A surface built from β-strands and loops poses a mixed chemical problem: aliphatic side chains lie among polar groups and exposed backbone, and a binder that covers the former must also make up for the water it strips from the latter. The target here, a cystatin domain-containing protein, presented such a site.

Target sequence: MMVGGWKIADIGACELPQKIAAGFKEAFNGMVGAKYIPVLYCGYQIVRGTNHAVICKLTQEGNNEMEHIAKVILSEDLDGKFQIIKIEIIL

Starting nanobody (VHH): EVQLVESGGGLVQPGRSLTLSCAASGFTLSGASVGWYRQAPGKQRELVAAIIRDVTMYADSVKGRFTISRDNAKNSIYLQMNSLRPEDTALYYCARNDDGTIDIYEAVWGQGTQVTVSS

Backbone model:
Amino acid sequence: MMVGGWKIADIGACELPQKIAAGFKEAFNGMVGAKYIPVLYCGYQIVRGTNHAVICKLTQEGNNEMEHIAKVILSEDLDGKFQIIKIEIIL
Amino acid sequence: EVQLVESGGGLVQPGRSLTLSCAASGFTLSGASVGWYRQAPGKQRELVAAIIRDVTMYADSVKGRFTISRDNAKNSIYLQMNSLRPEDTALYYCARNDDGTIDIYEAVWGQGTQVTVSS
């Protein structure tokens, strides 16, 4: 019997700070082909602006078998604009 | 000796097509995360298309017009660009990251190939 791969639990968003939820949505608004569900805001790092760490569920559009948990780093610049600087699949 | 080299850019009229190529040397693209970015003058570099494991993603502005692909036998990635518009004018870069990661600061970058869409 072969051991199967890891499965993603049926999870949804936890409570996120409003700025982070909006910034995540802004950063991903221009990206399509995959669905991104922010699950947990983990923390931040002060740089010239602020980097934010968010755990999300990442799914290929139209294929629920292609699910992952990813760590996303969002950059918030001094003008408050959010951008994706890192996506790391952890599961 | 490790490098990515883009090619296939040029000046084209709106509505036409181009295929960009990105050849890797000194390392393999098989299993890697790969992407195409672009930067117009005075603007920030933006992600256009990427493959990270089994997930493919595109900027909304290019969905349905651009297609990223990989040919492991040729150690190359491609960007098929159809229905080109003047706003697609930019310097196009390919990028490579380790499997399962997209990270603009740790990527291996090419030097870029210019695409200009003008009548």

Numbering runs sequentially along each chain and follows no antibody scheme. In the starting model, the binder's CDR2 lay across target Met31, Tyr36, Leu58, Met66, Ile87 and Ile89. CDR3 paired backbone to backbone with the target strand running from Ile85 to Ile89, while the binder's framework residues Asp60 and Lys63 met the target loop around Val32.

All structures and outcomes were computed rather than measured, each effect coming from a comparison of predicted interfaces. Every trial mutated the best binder so far, called the template, and was judged against it.

## Trial 1: Positions 55, 57 and 102

Val55→Ser + Met57→Ile + Ile102→Gln changed both loops. Val55 had rested on target Leu58, and Met57 on target Met31, Tyr36 and Ile87. Ile102 had met target Ile87 through both packing and a backbone hydrogen bond.

The combination was predicted to impair binding severely. No reliable pose emerged, so new contacts could not be read. Making two hydrophobic contact residues polar may have been costly, but no single mutation could be blamed.

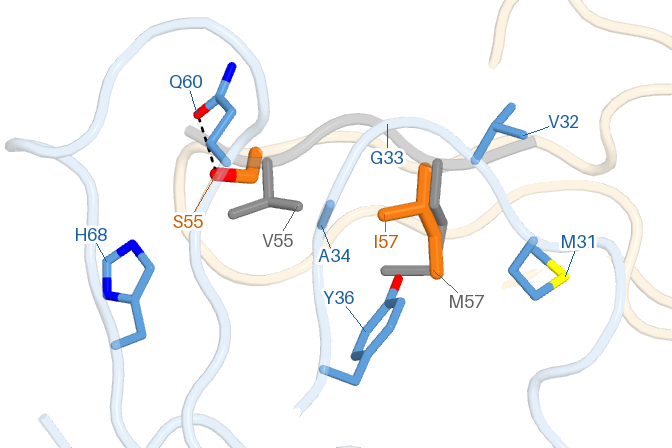
Met57→Ile and Val55→Ser are shown near target Met31, Tyr36, Gln60 and His68, with old side chains gray, new ones orange and target residues blue. Here and below, any dashes link polar atoms that lie close in one sampled model; the text goes by what most predictions agree on, which may be fewer bonds.

## Trial 2: Positions 54, 56 and 59

Asp54→Ile + Thr56→Glu + Ala59→Tyr fell within CDR2. Asp54 had touched target Met66 and hydrogen-bonded to target His68, Thr56 had made a backbone hydrogen bond to target Gln60, and Ala59 had grazed the target loop from Gly30 to Val32.

Predicted binding was reduced. The variant could not be placed with confidence, leaving open whether a lost hydrogen bond, a relocated charge or added bulk was responsible.

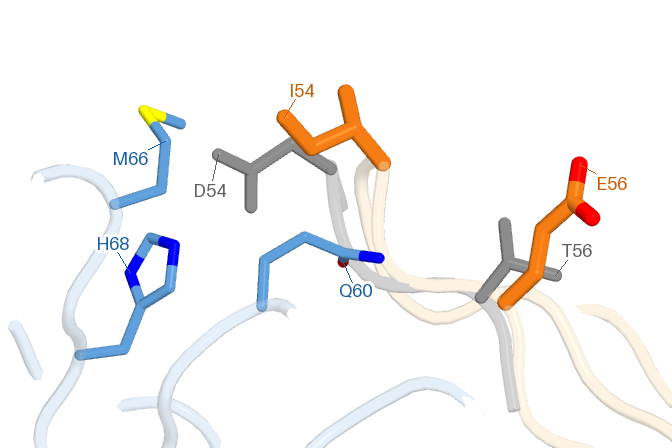
Thr56→Glu and Asp54→Ile are shown with target Gln60, Met66 and His68.

## Trial 3: Position 101

Thr101→Val replaced a hydroxyl with a methyl in CDR3, where threonine had only brushed target Lys86, Ile87 and Glu88.

The mutation was computed to be favorable and entered the template. Valine touched the same residues just as lightly, and binder Ile104 lost its packing against target Ile85, so the contacts did not explain the gain. Valine's preference for extended backbone may have steadied the paired strand.

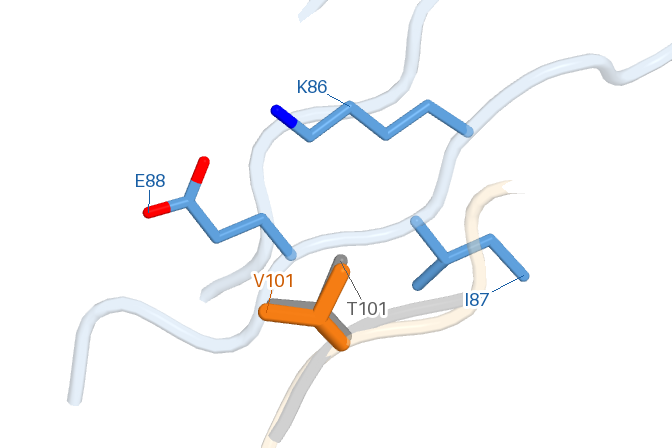
Thr101→Val is shown beside target Lys86, Ile87 and Glu88.

## Trial 4: Position 105

Tyr105→Met put a flexible chain in place of a CDR3 ring that had leaned on target Ile85.

The exchange was predicted to be neutral, and the template kept tyrosine. Methionine found no lasting contact with the target, which suggested that the ring's packing contributed little.

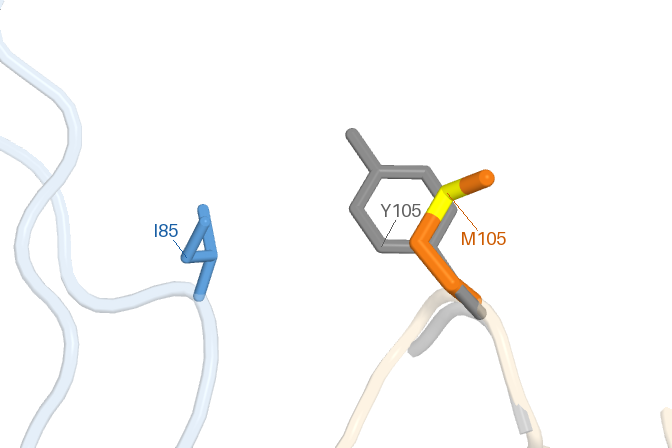
Tyr105→Met is shown next to target Ile85.

## Trial 5: Position 55

Val55→Asp introduced a charge where CDR2 had packed against target Leu58.

This was predicted to be deleterious. Aspartate only skimmed target Leu58, Gln60, His68 and Ile89, although binder Ile104 regained its packing on target Ile85. The likely cost was the loss of a hydrophobic contact, together with partial desolvation of a carboxylate that had no partner.

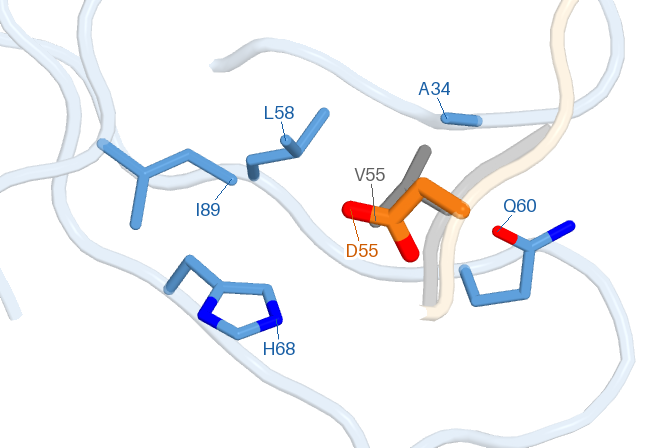
Val55→Asp is shown among target Ala34, Leu58, Gln60, His68 and Ile89.

## Trial 6: Position 52

Ile52→Trp enlarged a CDR2 side chain that had sat against target Ile89.

The larger residue was computed to be unfavorable. Tryptophan reached target Ile87 as well as Ile89, so lost contact was not the explanation. The rigid indole may have fitted awkwardly in a space suited to an aliphatic group.

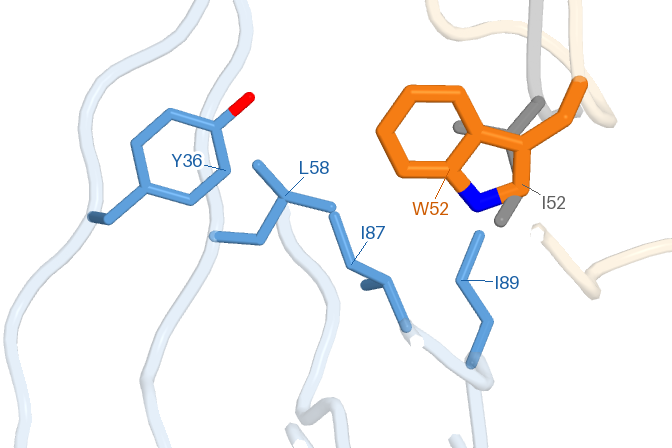
Ile52→Trp is shown with target Tyr36, Leu58, Ile87 and Ile89.

## Trial 7: Position 101

Val101→Trp placed a large aromatic group where valine had lightly touched target Lys86, Ile87 and Glu88.

It was predicted to impair binding, and valine stayed. Tryptophan engaged those residues no more closely, though binder Ile52 gained packing on target Ile87. Alongside the threonine result, this suggested a preference for a side chain both compact and nonpolar.

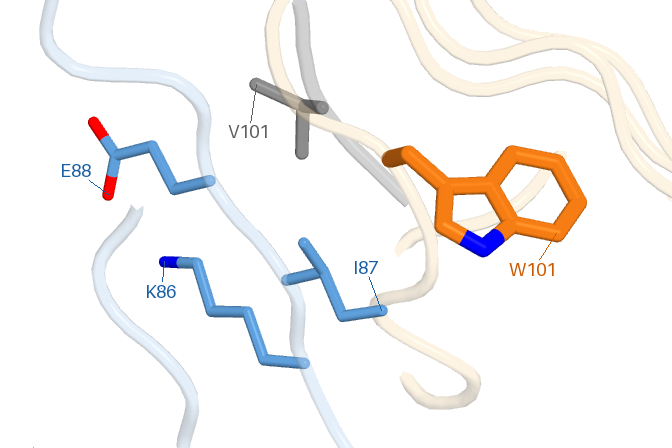
Val101→Trp is shown alongside target Lys86, Ile87 and Glu88.

## Trial 8: Positions 54, 56 and 58

Asp54→Gly + Thr56→Phe + Tyr58→Phe removed polar groups from CDR2. In the template, Asp54 had packed against target Met66 and His68 and hydrogen-bonded to the latter. Thr56 and Tyr58 had made backbone hydrogen bonds to target Gln60 and Val32, respectively.

The set was predicted to improve binding and was carried forward whole. Both backbone bonds persisted, and Phe56 added packing on target Gln60. Gly54 made only glancing contact, while binder Arg53 gained packing and a backbone hydrogen bond with target His68. Glycine may have let the loop settle differently, but the three contributions were not separated.

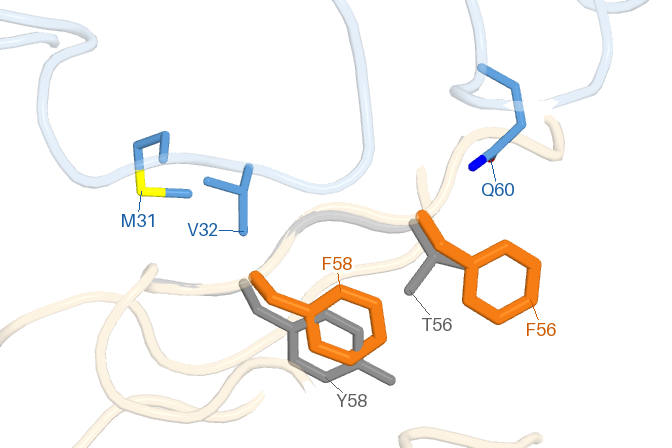
Thr56→Phe and Tyr58→Phe are shown with target Met31, Val32 and Gln60.

## Trial 9: Position 57

Met57→Gln put an amide of similar length where methionine had contacted target Met31, Tyr36 and Ile87.

Predicted binding was improved, and Gln57 joined the template. It still lay against target Met31 and now hydrogen-bonded to target Tyr36. Elsewhere, binder Leu47 and Ile102 lost their packing on target Met31 and Ile87, respectively, and binder Arg53 lost its bond to target His68. Giving the tyrosine a polar partner plausibly outweighed those losses.

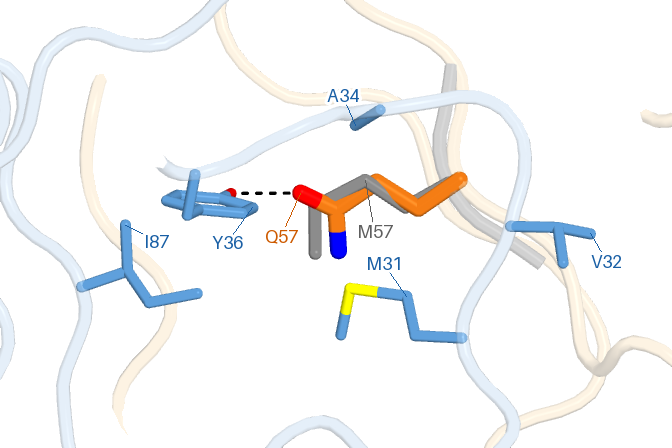
Met57→Gln is shown among target Met31, Val32, Ala34, Tyr36 and Ile87.

## Trial 10: Position 56

Phe56→Ile exchanged a ring for a branched chain. In this template, the only steady contact of Phe56 had been its backbone hydrogen bond to target Gln60.

Isoleucine was predicted to be tolerated but offered no gain and was not adopted. The bond remained, as might be expected of an interaction made by the main chain.

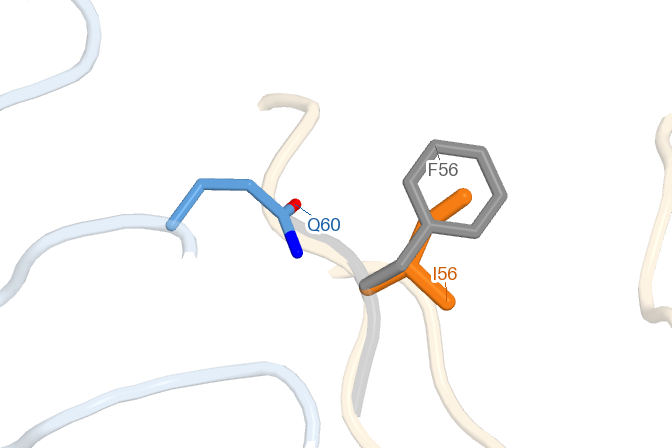
Phe56→Ile is shown beside target Gln60.

## Trial 11: Position 58

Phe58→Asp put a short acid at a CDR2 position that had paired its backbone with that of target Val32.

The mutation was predicted to be damaging. The pairing survived and binder Val55 gained contact with target Gln60, so the contacts gave no clear cause. An aromatic ring here may have supported the binder's own structure, or a charge may have sat poorly near the target's nonpolar loop.

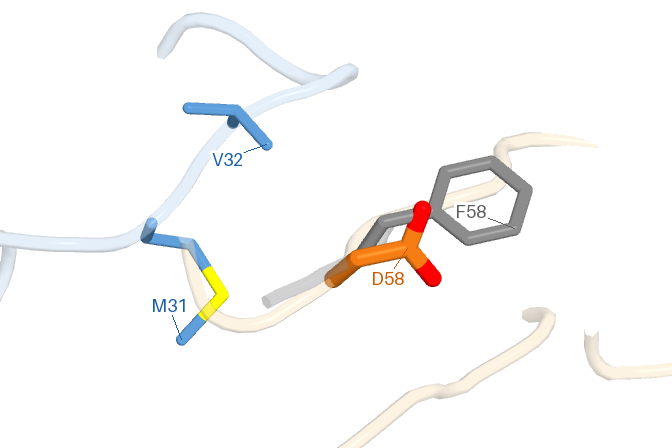
Phe58→Asp is shown with target Met31 and Val32.

## Trial 12: Position 56

Phe56→Leu altered the residue whose backbone had bonded to target Gln60.

Predicted binding was essentially unchanged, and phenylalanine was retained. Leucine preserved the same bond. With three differently shaped hydrophobic residues performing alike, this position appeared to act mainly through its backbone.

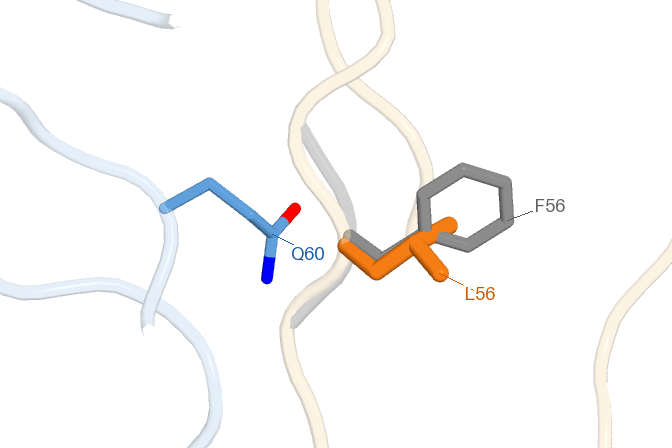
Phe56→Leu is shown next to target Gln60.

## Trial 13: Positions 53, 55 and 59

Arg53→Trp + Val55→Tyr + Ala59→Asn added bulk to CDR2. Arg53 had lain against target His68 and Ile89, and Val55 against target Leu58 and Met66. Ala59 had scarcely reached target Gly30 and Val32.

Together they were predicted to be neutral, and the template stood. Trp53 and Asn59 reproduced the old contacts. Tyr55 spread over a patch including target Ala34, Leu58, Gln60, Met66 and Ile89, and hydrogen-bonded to target His68 and nearby backbone. Binder Phe56 also gained a backbone pairing with target Ala34. Desolvation or strain may have offset this richer interface, or the mutations may have had opposing effects.

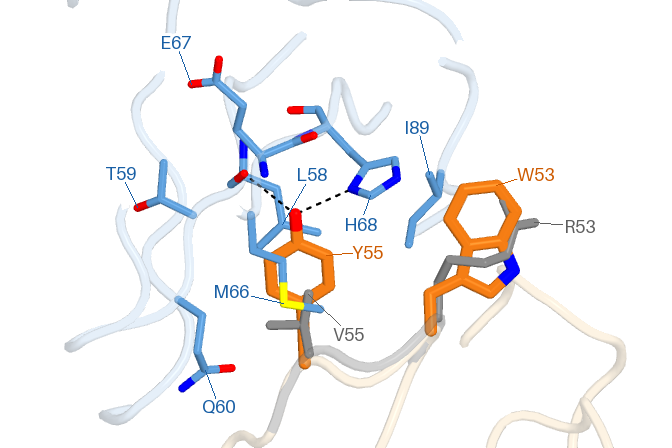
Val55→Tyr and Arg53→Trp are shown with target Leu58, Gln60, Met66, His68 and Ile89.

## Trial 14: Position 102

Ile102→Phe set an aromatic ring on a CDR3 residue that had paired through its backbone with target Ile87.

The substitution was computed to be unfavorable. The hydrogen bond was intact, and no change in contacts accounted for the result. The β-branched isoleucine may simply have fitted better beside the target strand.

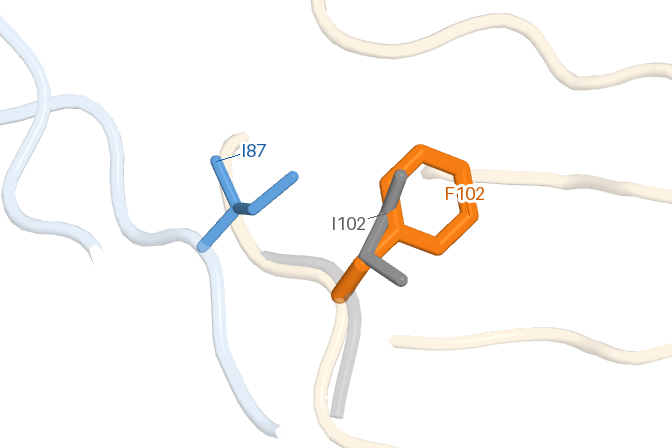
Ile102→Phe is shown beside target Ile87.

## Trial 15: Position 103

Asp103→Ile removed a negative charge from CDR3. The aspartate had packed against target Lys86, and in the starting design had also formed a salt bridge with it.

Predicted binding was sharply reduced. Isoleucine still touched the lysine, but binder Tyr105 came away from target Ile85. In CDR2, Arg53 regained its backbone bond to target His68 and Val55 reached target Gln60. Lost charge complementarity was a plausible cause, although the template itself had shown no steady salt bridge here.

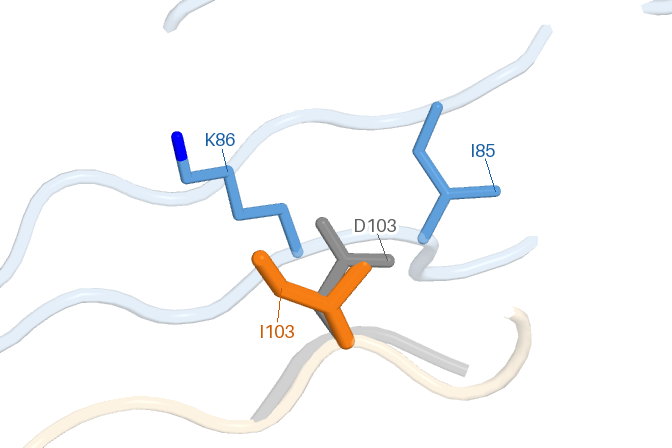
Asp103→Ile is shown with target Ile85 and Lys86.

## Trial 16: Position 100

Gly100→Phe added a side chain where CDR3 had made a backbone-to-backbone hydrogen bond with target Ile89.

The addition was predicted to impair binding. Phenylalanine kept the bond and packed against that isoleucine, and binder Val101 closed on target Glu88, while binder Arg53 lost its packing on target His68. The new contacts may not have repaid the loss of a backbone shape that glycine adopts easily.

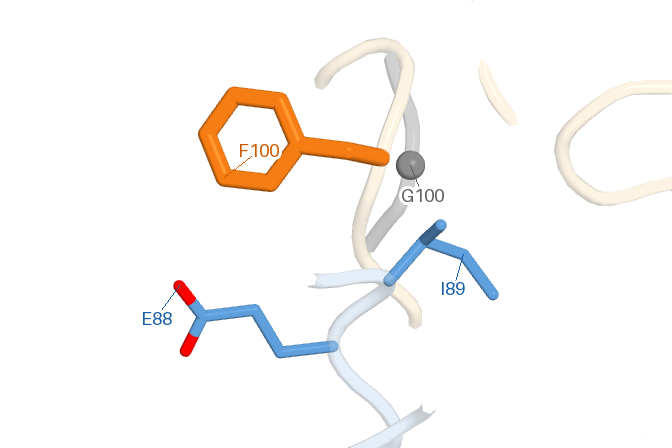
Gly100→Phe is shown near target Glu88 and Ile89.

## Trial 17: Positions 100, 102 and 104

Gly100→Ala + Ile102→Ser + Ile104→Leu changed alternating residues of CDR3. Gly100 and Ile102 had paired with the backbone of target Ile89 and Ile87, respectively, and Ile104 had been in faint contact with target Ile85.

The variant was predicted to be highly deleterious and yielded no trustworthy pose. Losing the glycine along with two β-branched residues could have disrupted the strand pairing, though the share of each mutation was unknown.

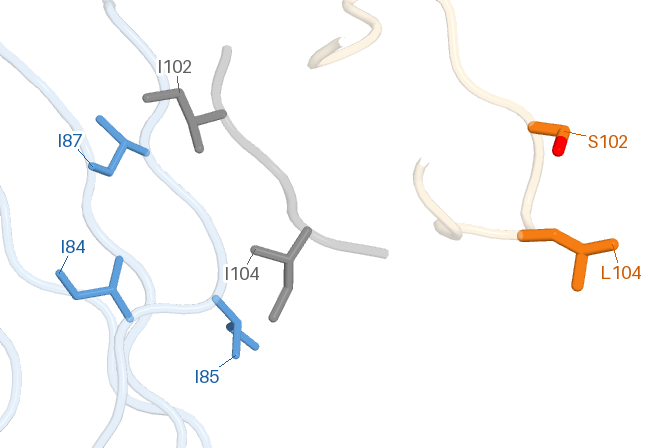
Ile104→Leu and Ile102→Ser are shown near target Ile84, Ile85 and Ile87, with the variant laid onto the template's pose.

## Trial 18: Position 100

Gly100→Ile placed a branched aliphatic group on the residue paired with target Ile89.

This was computed to be unfavorable. The backbone bond held and the new side chain lay against target Ile89. Binder Val101 gained packing on target Glu88, and binder Arg53 a backbone bond to target His68. Since contacts were only added, the penalty more likely lay in loop conformation.

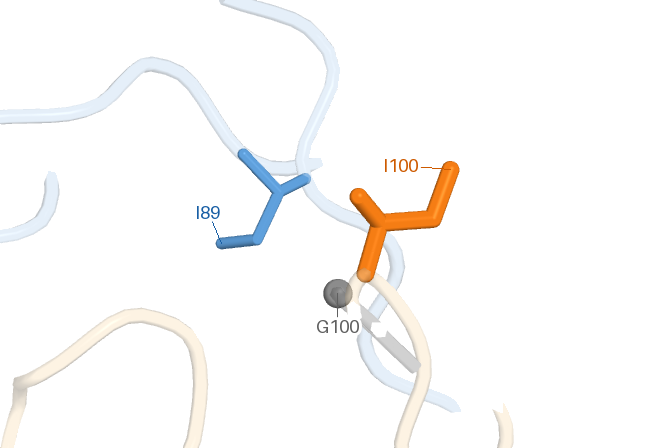
Gly100→Ile is shown next to target Ile89.

## Trial 19: Position 100

Gly100→Tyr introduced a phenol where glycine had bonded to the backbone of target Ile89.

Tyrosine was predicted to be strongly damaging. It kept the bond but rested on target Glu88. Binder Val101 pressed against target Lys86 and Glu88, and binder Arg53 no longer packed against target His68. All three single replacements pointed to a need for glycine's small size or backbone freedom, though the contacts did not settle why tyrosine cost the most.

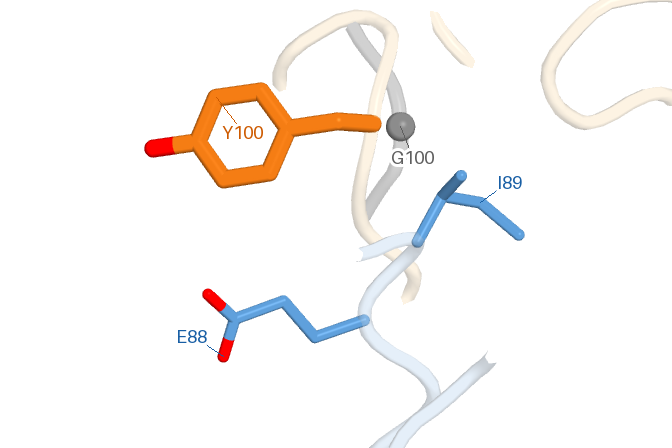
Gly100→Tyr is shown with target Glu88 and Ile89.

## The resulting design

The best design was the template established in trial 9, carrying Asp54→Gly + Thr56→Phe + Met57→Gln + Tyr58→Phe + Thr101→Val. Its predicted binding was greatly improved over the start, and its interface was modelled with confidence.

Final sequence: EVQLVESGGGLVQPGRSLTLSCAASGFTLSGASVGWYRQAPGKQRELVAAIIRGVFQFADSVKGRFTISRDNAKNSIYLQMNSLRPEDTALYYCARNDDGVIDIYEAVWGQGTQVTVSS

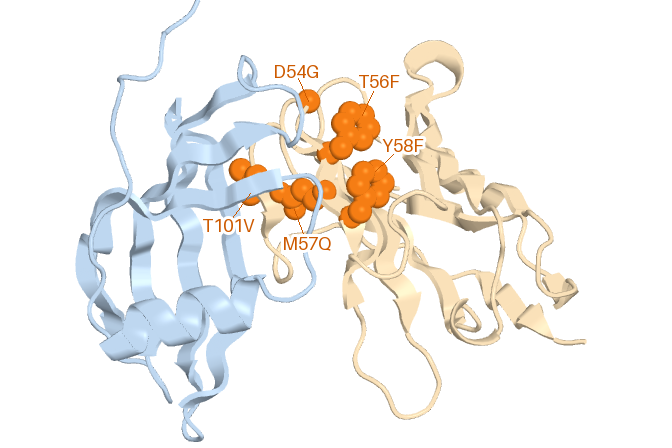
The whole final complex is shown with the target pale blue, the binder pale orange and the side chains that differ from the start as orange spheres.

## What the target wants

The predictions favored a CDR3 that paired with the target strand through the backbone of binder positions 100 and 102. They preferred glycine at 100, a compact nonpolar valine at 101, isoleucine over phenylalanine at 102, and aspartate at 103 facing target Lys86. The ring at binder position 105 appeared dispensable.

In CDR2, they favored a moderate aliphatic residue at 52 against target Ile89, an uncharged residue at 55 able to cover target Leu58, and glutamine at 57 as a partner for target Tyr36. Binder positions 56 and 58 supplied backbone hydrogen bonds; the first accepted phenylalanine, isoleucine or leucine, while the second did better with a ring than an acid. Gly54 was favored only as part of a group. Framework Asp60 and Lys63 held the target loop around Val32 in the final model, with Lys63 also forming a salt bridge to target Glu61, but neither was varied.

The changes to avoid, by these predictions, were acids at binder positions 55 and 58, large aromatics at 52, 101 and 102, a hydrophobic replacement for Asp103, and bulk at 100. Extra contact alone was a poor guide: the predictions favored preserving the backbone pairing and matching each side chain's size and polarity to its surroundings.